The target was a bacterial sulfurtransferase of the TusA family, possibly a single domain of the full protein. The binder was an antibody Fv, with heavy (HC) and light (LC) variable domains each numbered sequentially along the chain.

Target sequence: MLDGSGLPLTCANLTPLMKERIRELQSGQVLEVLADDPAAREGVPAWSRLTGNELLATVELDADRTRFYLRKK

Starting Fv: VH: QVQLVESGGGLVQPGGSLRLSCAASGLTFSSYHMNWVRQAPGKGLEWVSVIFTDGDALYADSVKGRFTISRHNSKNTLYLEMNSLRPEDTAVYYCARTPPGTIFALDVWGQGTTVTVSS VL: DIQLTQSPSSLSASVGDRVTITCQASQDIRDLLNWYQQKPGKAPKLLIYDATNLQTGVPSRFSASGSGTDFTFTISSLQPEDIATYYCQHPSVTNPNLITFGGGTKVEIK

Backbone model:
Amino acid sequence: MLDGSGLPLTCANLTPLMKERIRELQSGQVLEVLADDPAAREGVPAWSRLTGNELLATVELDADRTRFYLRKK
Amino acid sequence: QVQLVESGGGLVQPGGSLRLSCAASGLTFSSYHMNWVRQAPGKGLEWVSVIFTDGDALYADSVKGRFTISRHNSKNTLYLEMNSLRPEDTAVYYCARTPPGTIFALDVWGQGTTVTVSS
Amino acid sequence: DIQLTQSPSSLSASVGDRVTITCQASQDIRDLLNWYQQKPGKAPKLLIYDATNLQTGVPSRFSASGSGTDFTFTISSLQPEDIATYYCQHPSVTNPNLITFGGGTKVEIK
């Protein structure tokens, strides 16, 4: 699980951590990401499309917080 | 060996309250998301609620505002506080765990505890 | 909201028969579908996760296939201990209902 609480979705913050953590997984394994930046709701799906890591599910916890489930290709 | 044991079921009148417990052993409880799933007599399975490892919770629409899921990680215990009970809440209530990094698979279940809501 | 439709709702077969159960999702859910067995008077047990993968300790006569919207669960040779109701299950992609079960398929011996 990656806890991205307090991290804006940017090249300097949440995005590099997702890249680092997904690199540590084997193909088919799932990374769970908690984000509290509302921009992640558009940005994480875009990141999934660009990198080819599959976005399996999005769970909206409240107005700001979201859990993403990403499967390494 | 992982075990989940539910307790706290019983007979209660409509509008009443009941608190269910699920005691967990043989696992690192704080590492798992925990669920309640219910089954009305002769019916199928219905998911009720999940509590995440960090304490965030989600509920089925049928129980929102009436049920509260909680966990006490140091006691290895999951709870379901049920208020404003209705006859349609009559069911066997199971607790079940979800391993981290899975999409809500329920890989270990308890034996269930029975709740009957009747006049 | 994603709905899961299981067919048939019940069936009766002889020992040794091949049994096939289907689960249809109302929209594309990729391989995100699990199968559970519930024997009479018992809690459900996970058999298959992510459409095709057998859980550890599950006999090889159980198998499953499918992706997208159409999923199949098969018992290659029905045994007496396979009397149960079988459920498909998917995590919902719409808040707030994360977990959706099919209506179940009751399997009996003739």

The site lay mostly on β-strands, covering target Gln29, Val30, Glu32, Leu34, Glu54 through Val59, Arg67, Tyr69 and Arg71, with Met1, Leu25, Leu61 and Arg65 in loops. It offered exposed hydrophobic side chains among charges of both signs. All structures here were model-generated, and the effects on binding were predicted by assessing those interfaces, without any measurement. Each variant was built from the baseline, the best design up to that point, and compared with it.

HC Phe52Trp, in CDR-H2, was predicted to strengthen binding. The phenylalanine had rested against target Leu61 and Arg67. Tryptophan kept those contacts, extended to Val59 and formed hydrogen bonds with Glu32 and Tyr69, although LC Asn95 lost its hydrogen bond to the target Glu60 backbone. A larger ring carrying an NH donor probably suited this partly nonpolar, partly polar patch. The variant became the baseline.

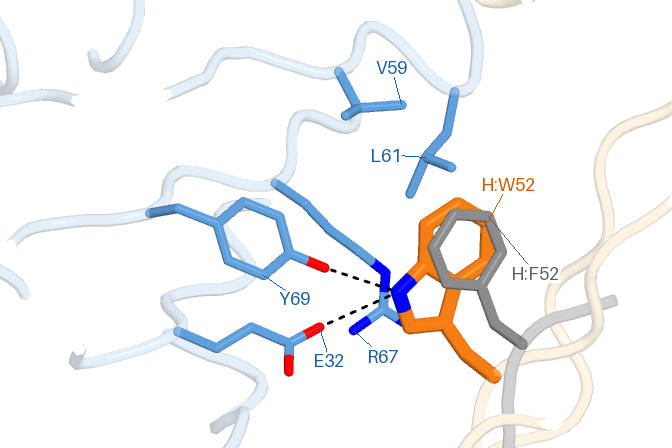
HC Phe52Trp with target Glu32, Val59, Leu61, Arg67 and Tyr69, showing the old side chain in gray, the new one in orange and target residues in blue. Dashes in these pictures mark polar contacts in a single prediction; the text counts only contacts that most of the models share.

With LC Arg30His, in CDR-L1, the modelled interaction got weaker. Arginine had lain along target Glu54 and Leu56, forming a salt bridge with Glu54 and hydrogen bonds to the backbone of Leu55 and Leu56. Histidine only grazed Glu54. Being shorter and mostly uncharged, it presumably could not replace either the reach or the charge, and Arg30 stayed.

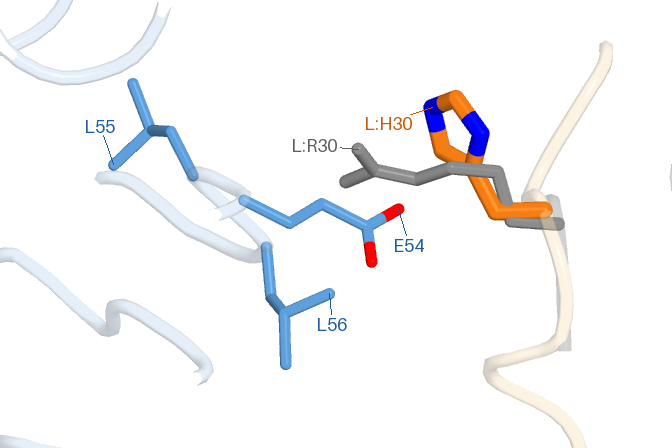
LC Arg30His beside target Glu54, Leu55 and Leu56.

LC Val93Pro, in CDR-L3, was predicted to be tolerated, with no clear gain. Valine had only brushed target Leu56, Ala57 and Thr58. Proline settled against Ala57, while LC Leu98 lost contact with target Val59. One small nonpolar contact may have offset the other, and the baseline was unchanged.

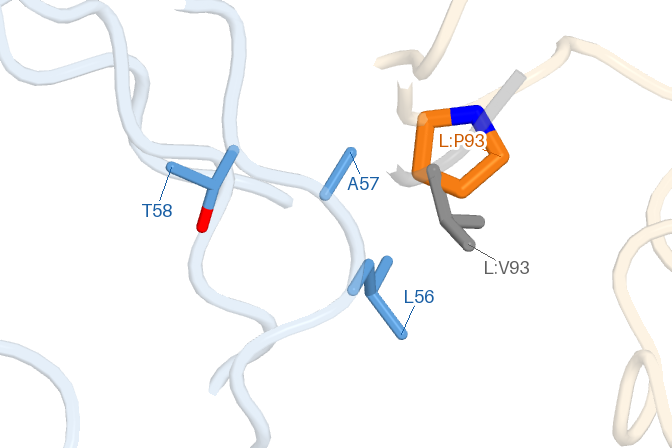
LC Val93Pro near target Leu56, Ala57 and Thr58.

The modelled interface deteriorated sharply with HC Trp52Glu + Gly101Tyr. Glu52 made a salt bridge with target Arg67 and kept a hydrogen bond to Tyr69, but it gave up the contacts with Val59 and Leu61 and put a negative charge close to Glu32. In CDR-H3, where glycine had hardly reached target Val30, Tyr101 met Leu25 and Gln29 and made a backbone-to-backbone hydrogen bond with Val30. HC His33 also moved against target Glu32, and LC Leu98 left Val59. Charge repulsion and the missing ring at position 52 were plausible causes, though this pair alone could not separate the swaps. Neither was kept.

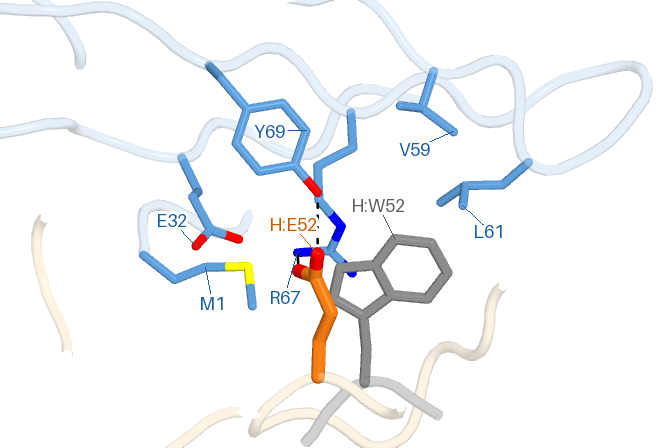
HC Trp52Glu with target Met1, Glu32, Val59, Leu61, Arg67 and Tyr69.

HC His33Tyr, in CDR-H1, left the modelled interaction about as strong as before. Both side chains hydrogen-bonded to target Glu32, so either polar ring seemed able to serve that carboxylate. Histidine was retained.

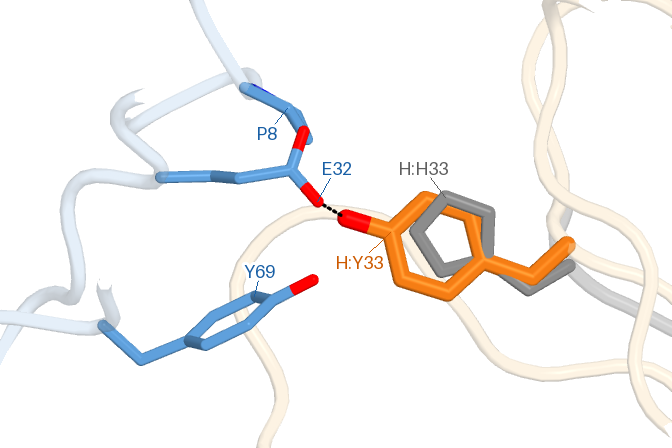
HC His33Tyr near target Pro8, Glu32 and Tyr69.

HC Ile103Ser + LC Tyr49His was predicted to weaken binding and was dropped. Ile103, in CDR-H3, had nestled against target Leu56 and Tyr69, whereas the small, polar serine found no consistent partner. LC position 49, in the framework, had no lasting target contact with either residue. Elsewhere, the HC Gly101 backbone gained a hydrogen bond to target Glu32 and HC Trp52 lost its own. Removing the hydrophobic isoleucine was the likelier cause, but it was not tested alone.

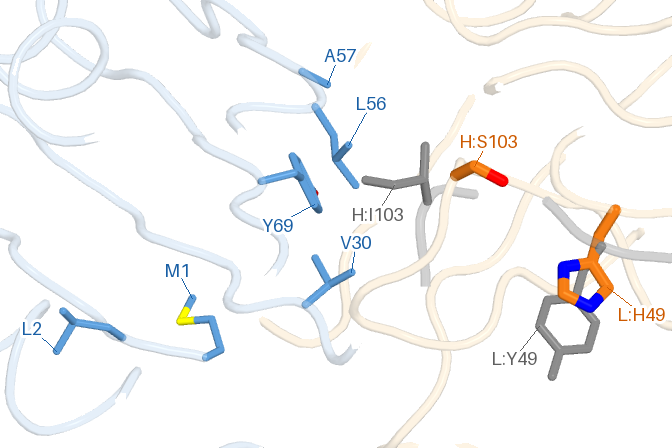
HC Ile103Ser + LC Tyr49His with target Met1, Leu2, Val30, Leu56, Ala57 and Tyr69.

On its own, HC Trp52Asp was predicted to be severely damaging. Tryptophan had bridged target Glu32, Val59, Leu61, Arg67 and Tyr69, but the aspartate variant could not be placed reliably on the target, so its contacts were unknown. Together with the glutamate variant, this suggested that an acid was a poor substitute for a large ring next to Glu32, even with Arg67 nearby. Trp52 stayed.

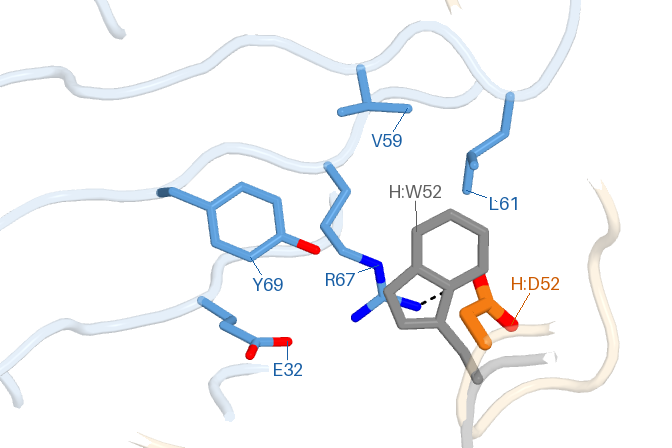
HC Trp52Asp with target Glu32, Val59, Leu61, Arg67 and Tyr69.

For HC Leu58Lys, in CDR-H2, the modelled interface neither improved nor deteriorated. Leucine had made glancing contact with target Val59 and Leu61. Lysine laid its chain against Val59 and hydrogen-bonded to the Glu60 backbone. The cost of taking a flexible, charged group out of water may have cancelled that gain, and the swap was not adopted.

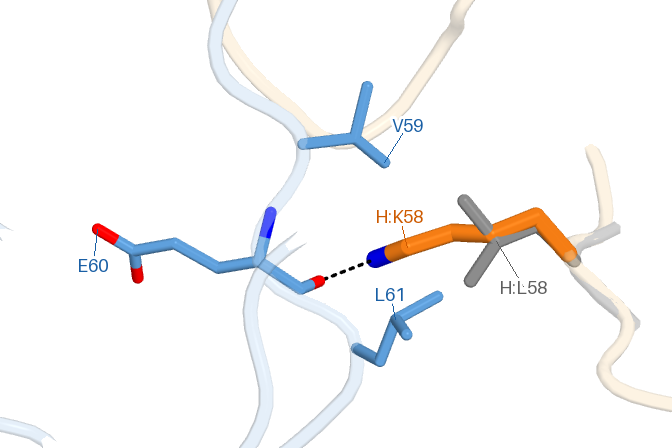
HC Leu58Lys beside target Val59, Glu60 and Leu61.

HC Asp54Tyr + LC Tyr49Phe made little difference to predicted binding. Asp54, in CDR-H2, had formed a salt bridge with target Arg67, while the tyrosine merely skimmed Leu34. LC position 49 again made no regular contact. HC Asp56 traded its salt bridge with target Arg65 for contact with Leu61, and the hydrogen bond to Glu32 passed from HC Trp52 to the Gly101 backbone. The lost salt bridges appeared replaceable in this combination, but the baseline stood.

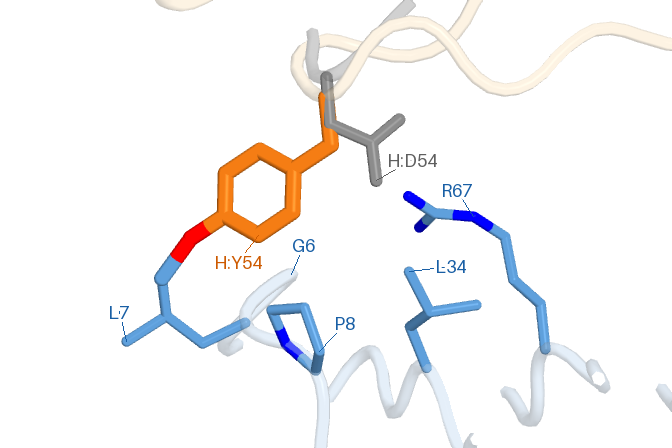
HC Asp54Tyr near target Gly6, Leu7, Pro8, Leu34 and Arg67.

The neighboring CDR-H2 swap HC Asp56Gln was predicted to be tolerated, without benefit. Aspartate had paired with the charges of target Arg65 and Arg67. Glutamine instead leaned on Leu61 and Arg65 and hydrogen-bonded to Arg67. A neutral polar side chain apparently served about as well as an acid here, and Asp56 remained.

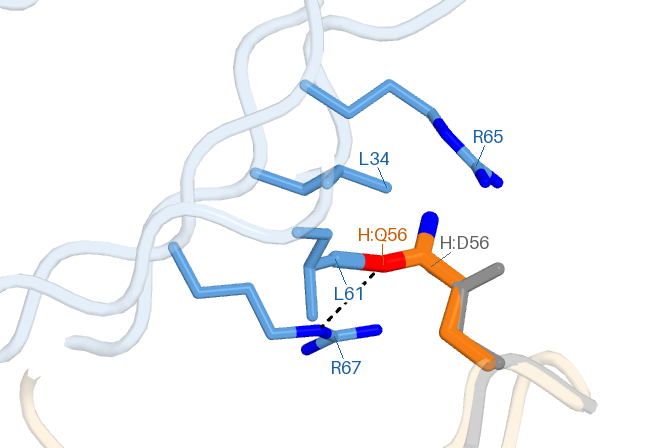
HC Asp56Gln with target Leu34, Leu61, Arg65 and Arg67.

After HC Pro100Leu, in CDR-H3, the modelled interaction was essentially unchanged. Proline had no persistent target contact, and leucine only just reached Glu32, a poor partner for a hydrocarbon side chain. The swap was left out.

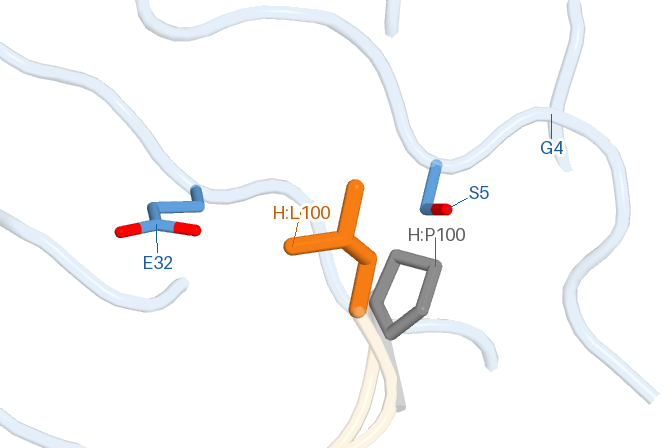
HC Pro100Leu near target Gly4, Ser5 and Glu32.

LC Asp50Gly, in CDR-L2, was predicted to be neutral. Aspartate had been only loosely in touch with target Arg71, and glycine lost that contact. In the HC, Asp56 gained contact with target Leu61 and Trp52 lost its hydrogen bond to Glu32. The LC aspartate seemed to contribute little, but removing it earned nothing, so it stayed.

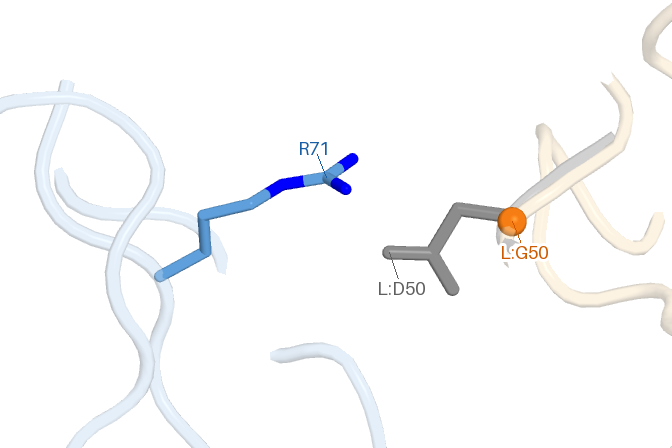
LC Asp50Gly beside target Arg71.

LC Tyr49Phe + Asp50Thr also left the modelled interface on a par with the baseline, and was not carried forward. Position 49 remained without a stable target contact, and threonine grazed target Arg71 much as aspartate had. This supported the view that LC position 50 did not need a negative charge.

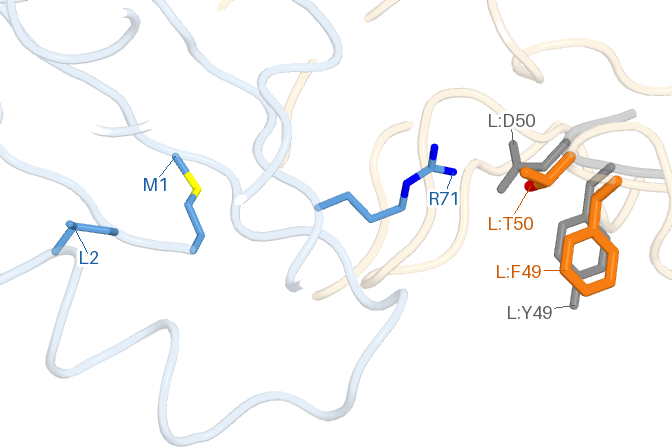
LC Tyr49Phe + Asp50Thr with target Met1, Leu2 and Arg71.

With HC Gly101Asn, the modelled interface improved. Glycine had made only a faint contact with target Val30. Asparagine lay against Gln29, and its backbone hydrogen-bonded to that of Val30. In the LC, Val93 took over from Leu98 against target Val59. Replacing a flexible glycine may have steadied CDR-H3 along the target strand while adding contact surface. This variant became the baseline.

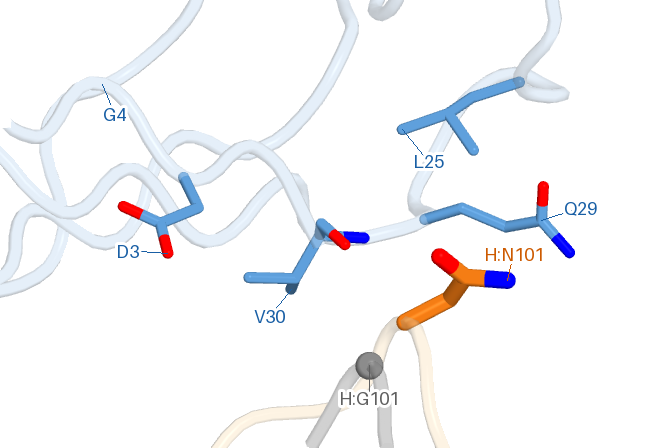
HC Gly101Asn with target Asp3, Gly4, Leu25, Gln29 and Val30.

HC Thr98Glu + Ala105Thr, both in CDR-H3, was predicted to be advantageous. Neither position had a consistent target contact before or after. Elsewhere, HC Leu58 came to rest on target Leu61, and LC Leu98 returned to Val59. An indirect effect on loop shape was possible, but the contacts did not establish a cause, and neither swap could be credited alone. Both entered the baseline.

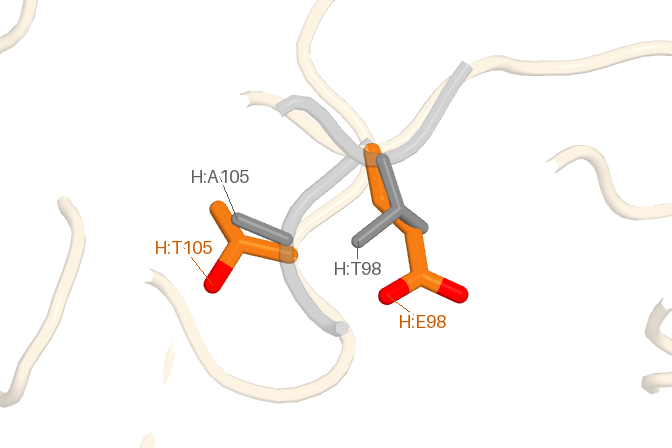
HC Thr98Glu + Ala105Thr, with no target residue close enough to be drawn.

The modelled interaction got weaker with HC Trp52Phe + Asn101Ile. In this baseline, Trp52 contacted target Leu61 and Arg67 and hydrogen-bonded to Tyr69, whereas phenylalanine kept only Arg67. Ile101 preserved the Gln29 contact and the backbone pairing with Val30, but lacked the further hydrogen bond that asparagine made to the Val30 backbone. LC Asp50 gained a salt bridge with target Arg71. The earlier advantage of tryptophan over phenylalanine pointed to position 52, although isoleucine may have contributed. The pair was discarded.

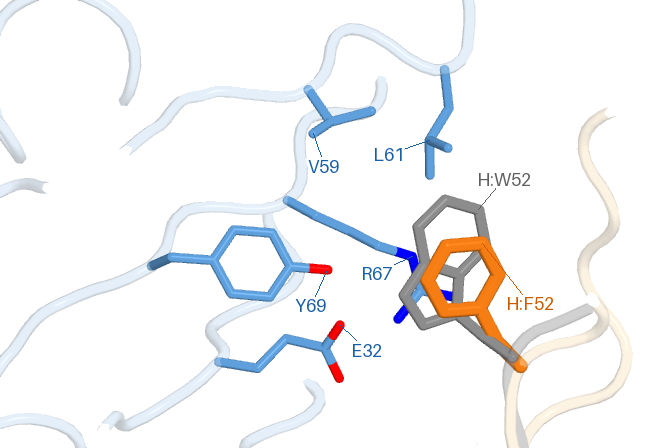
HC Trp52Phe with target Glu32, Val59, Leu61, Arg67 and Tyr69.

HC Asn101Tyr was predicted to be tolerated, with no net change. Tyrosine kept the Gln29 contact and the backbone pairing with target Val30, exchanging asparagine's additional hydrogen bond for contact with Leu25. The shared contacts therefore seemed more important than the particular side chain. The result also suggested that Glu52 had driven the loss in HC Trp52Glu + Gly101Tyr, although the background differed. Asn101 was retained.

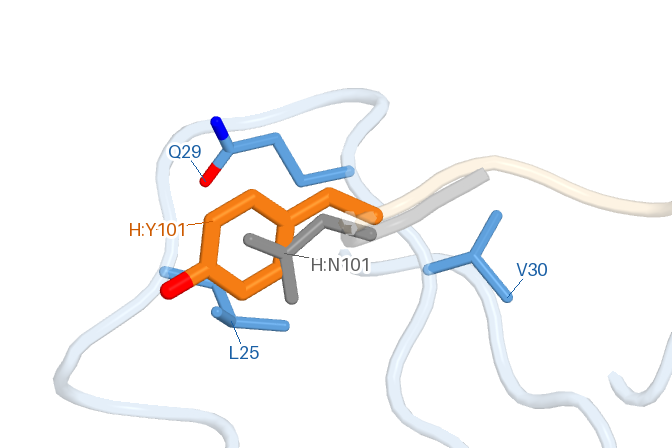
HC Asn101Tyr beside target Leu25, Gln29 and Val30.

The best design overall carried HC Phe52Trp + Thr98Glu + Gly101Asn + Ala105Thr with an unchanged LC. It was predicted to bind far more strongly than the starting Fv, and its interface was modelled with confidence.

Final Fv: VH: QVQLVESGGGLVQPGGSLRLSCAASGLTFSSYHMNWVRQAPGKGLEWVSVIWTDGDALYADSVKGRFTISRHNSKNTLYLEMNSLRPEDTAVYYCAREPPNTIFTLDVWGQGTTVTVSS VL: DIQLTQSPSSLSASVGDRVTITCQASQDIRDLLNWYQQKPGKAPKLLIYDATNLQTGVPSRFSASGSGTDFTFTISSLQPEDIATYYCQHPSVTNPNLITFGGGTKVEIK

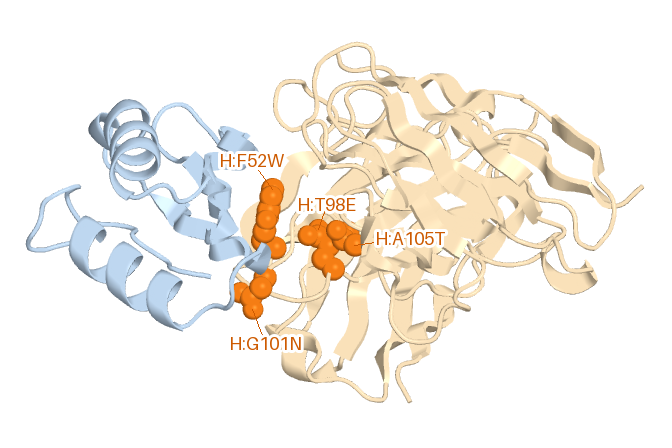
The final complex, with the target in pale blue, the binder in pale orange and side chains that differ from the start as orange spheres.

For this target, the predictions favored a large aromatic hydrogen-bond donor at HC 52, with tryptophan covering target Leu61 and Arg67 and bonding to Tyr69. They favored a long, positive side chain at LC 30, where arginine reached target Glu54 and the adjacent backbone. At HC 101, asparagine or tyrosine lay against target Gln29 and paired with the Val30 backbone. A hydrophobic residue at HC 103, against target Leu56 and Tyr69, also appeared preferable, on the evidence of a paired swap. HC Glu98 and Thr105 were favored together, for reasons that remained unclear.

Further nonpolar contacts came from HC Phe104 on target Val59 and Tyr69, LC Leu32 on Leu56 and LC Leu98 on Val59, while LC Asp31 formed a salt bridge with Arg71. None of these binder positions was varied. The predictions allowed more freedom at HC 33, 54, 56, 58 and 100 and at LC 50 and 93, so not every salt bridge needed preserving. They argued against an acid at HC 52 beside target Glu32, against histidine in place of LC Arg30 and, less firmly, against a small polar residue in place of HC Ile103.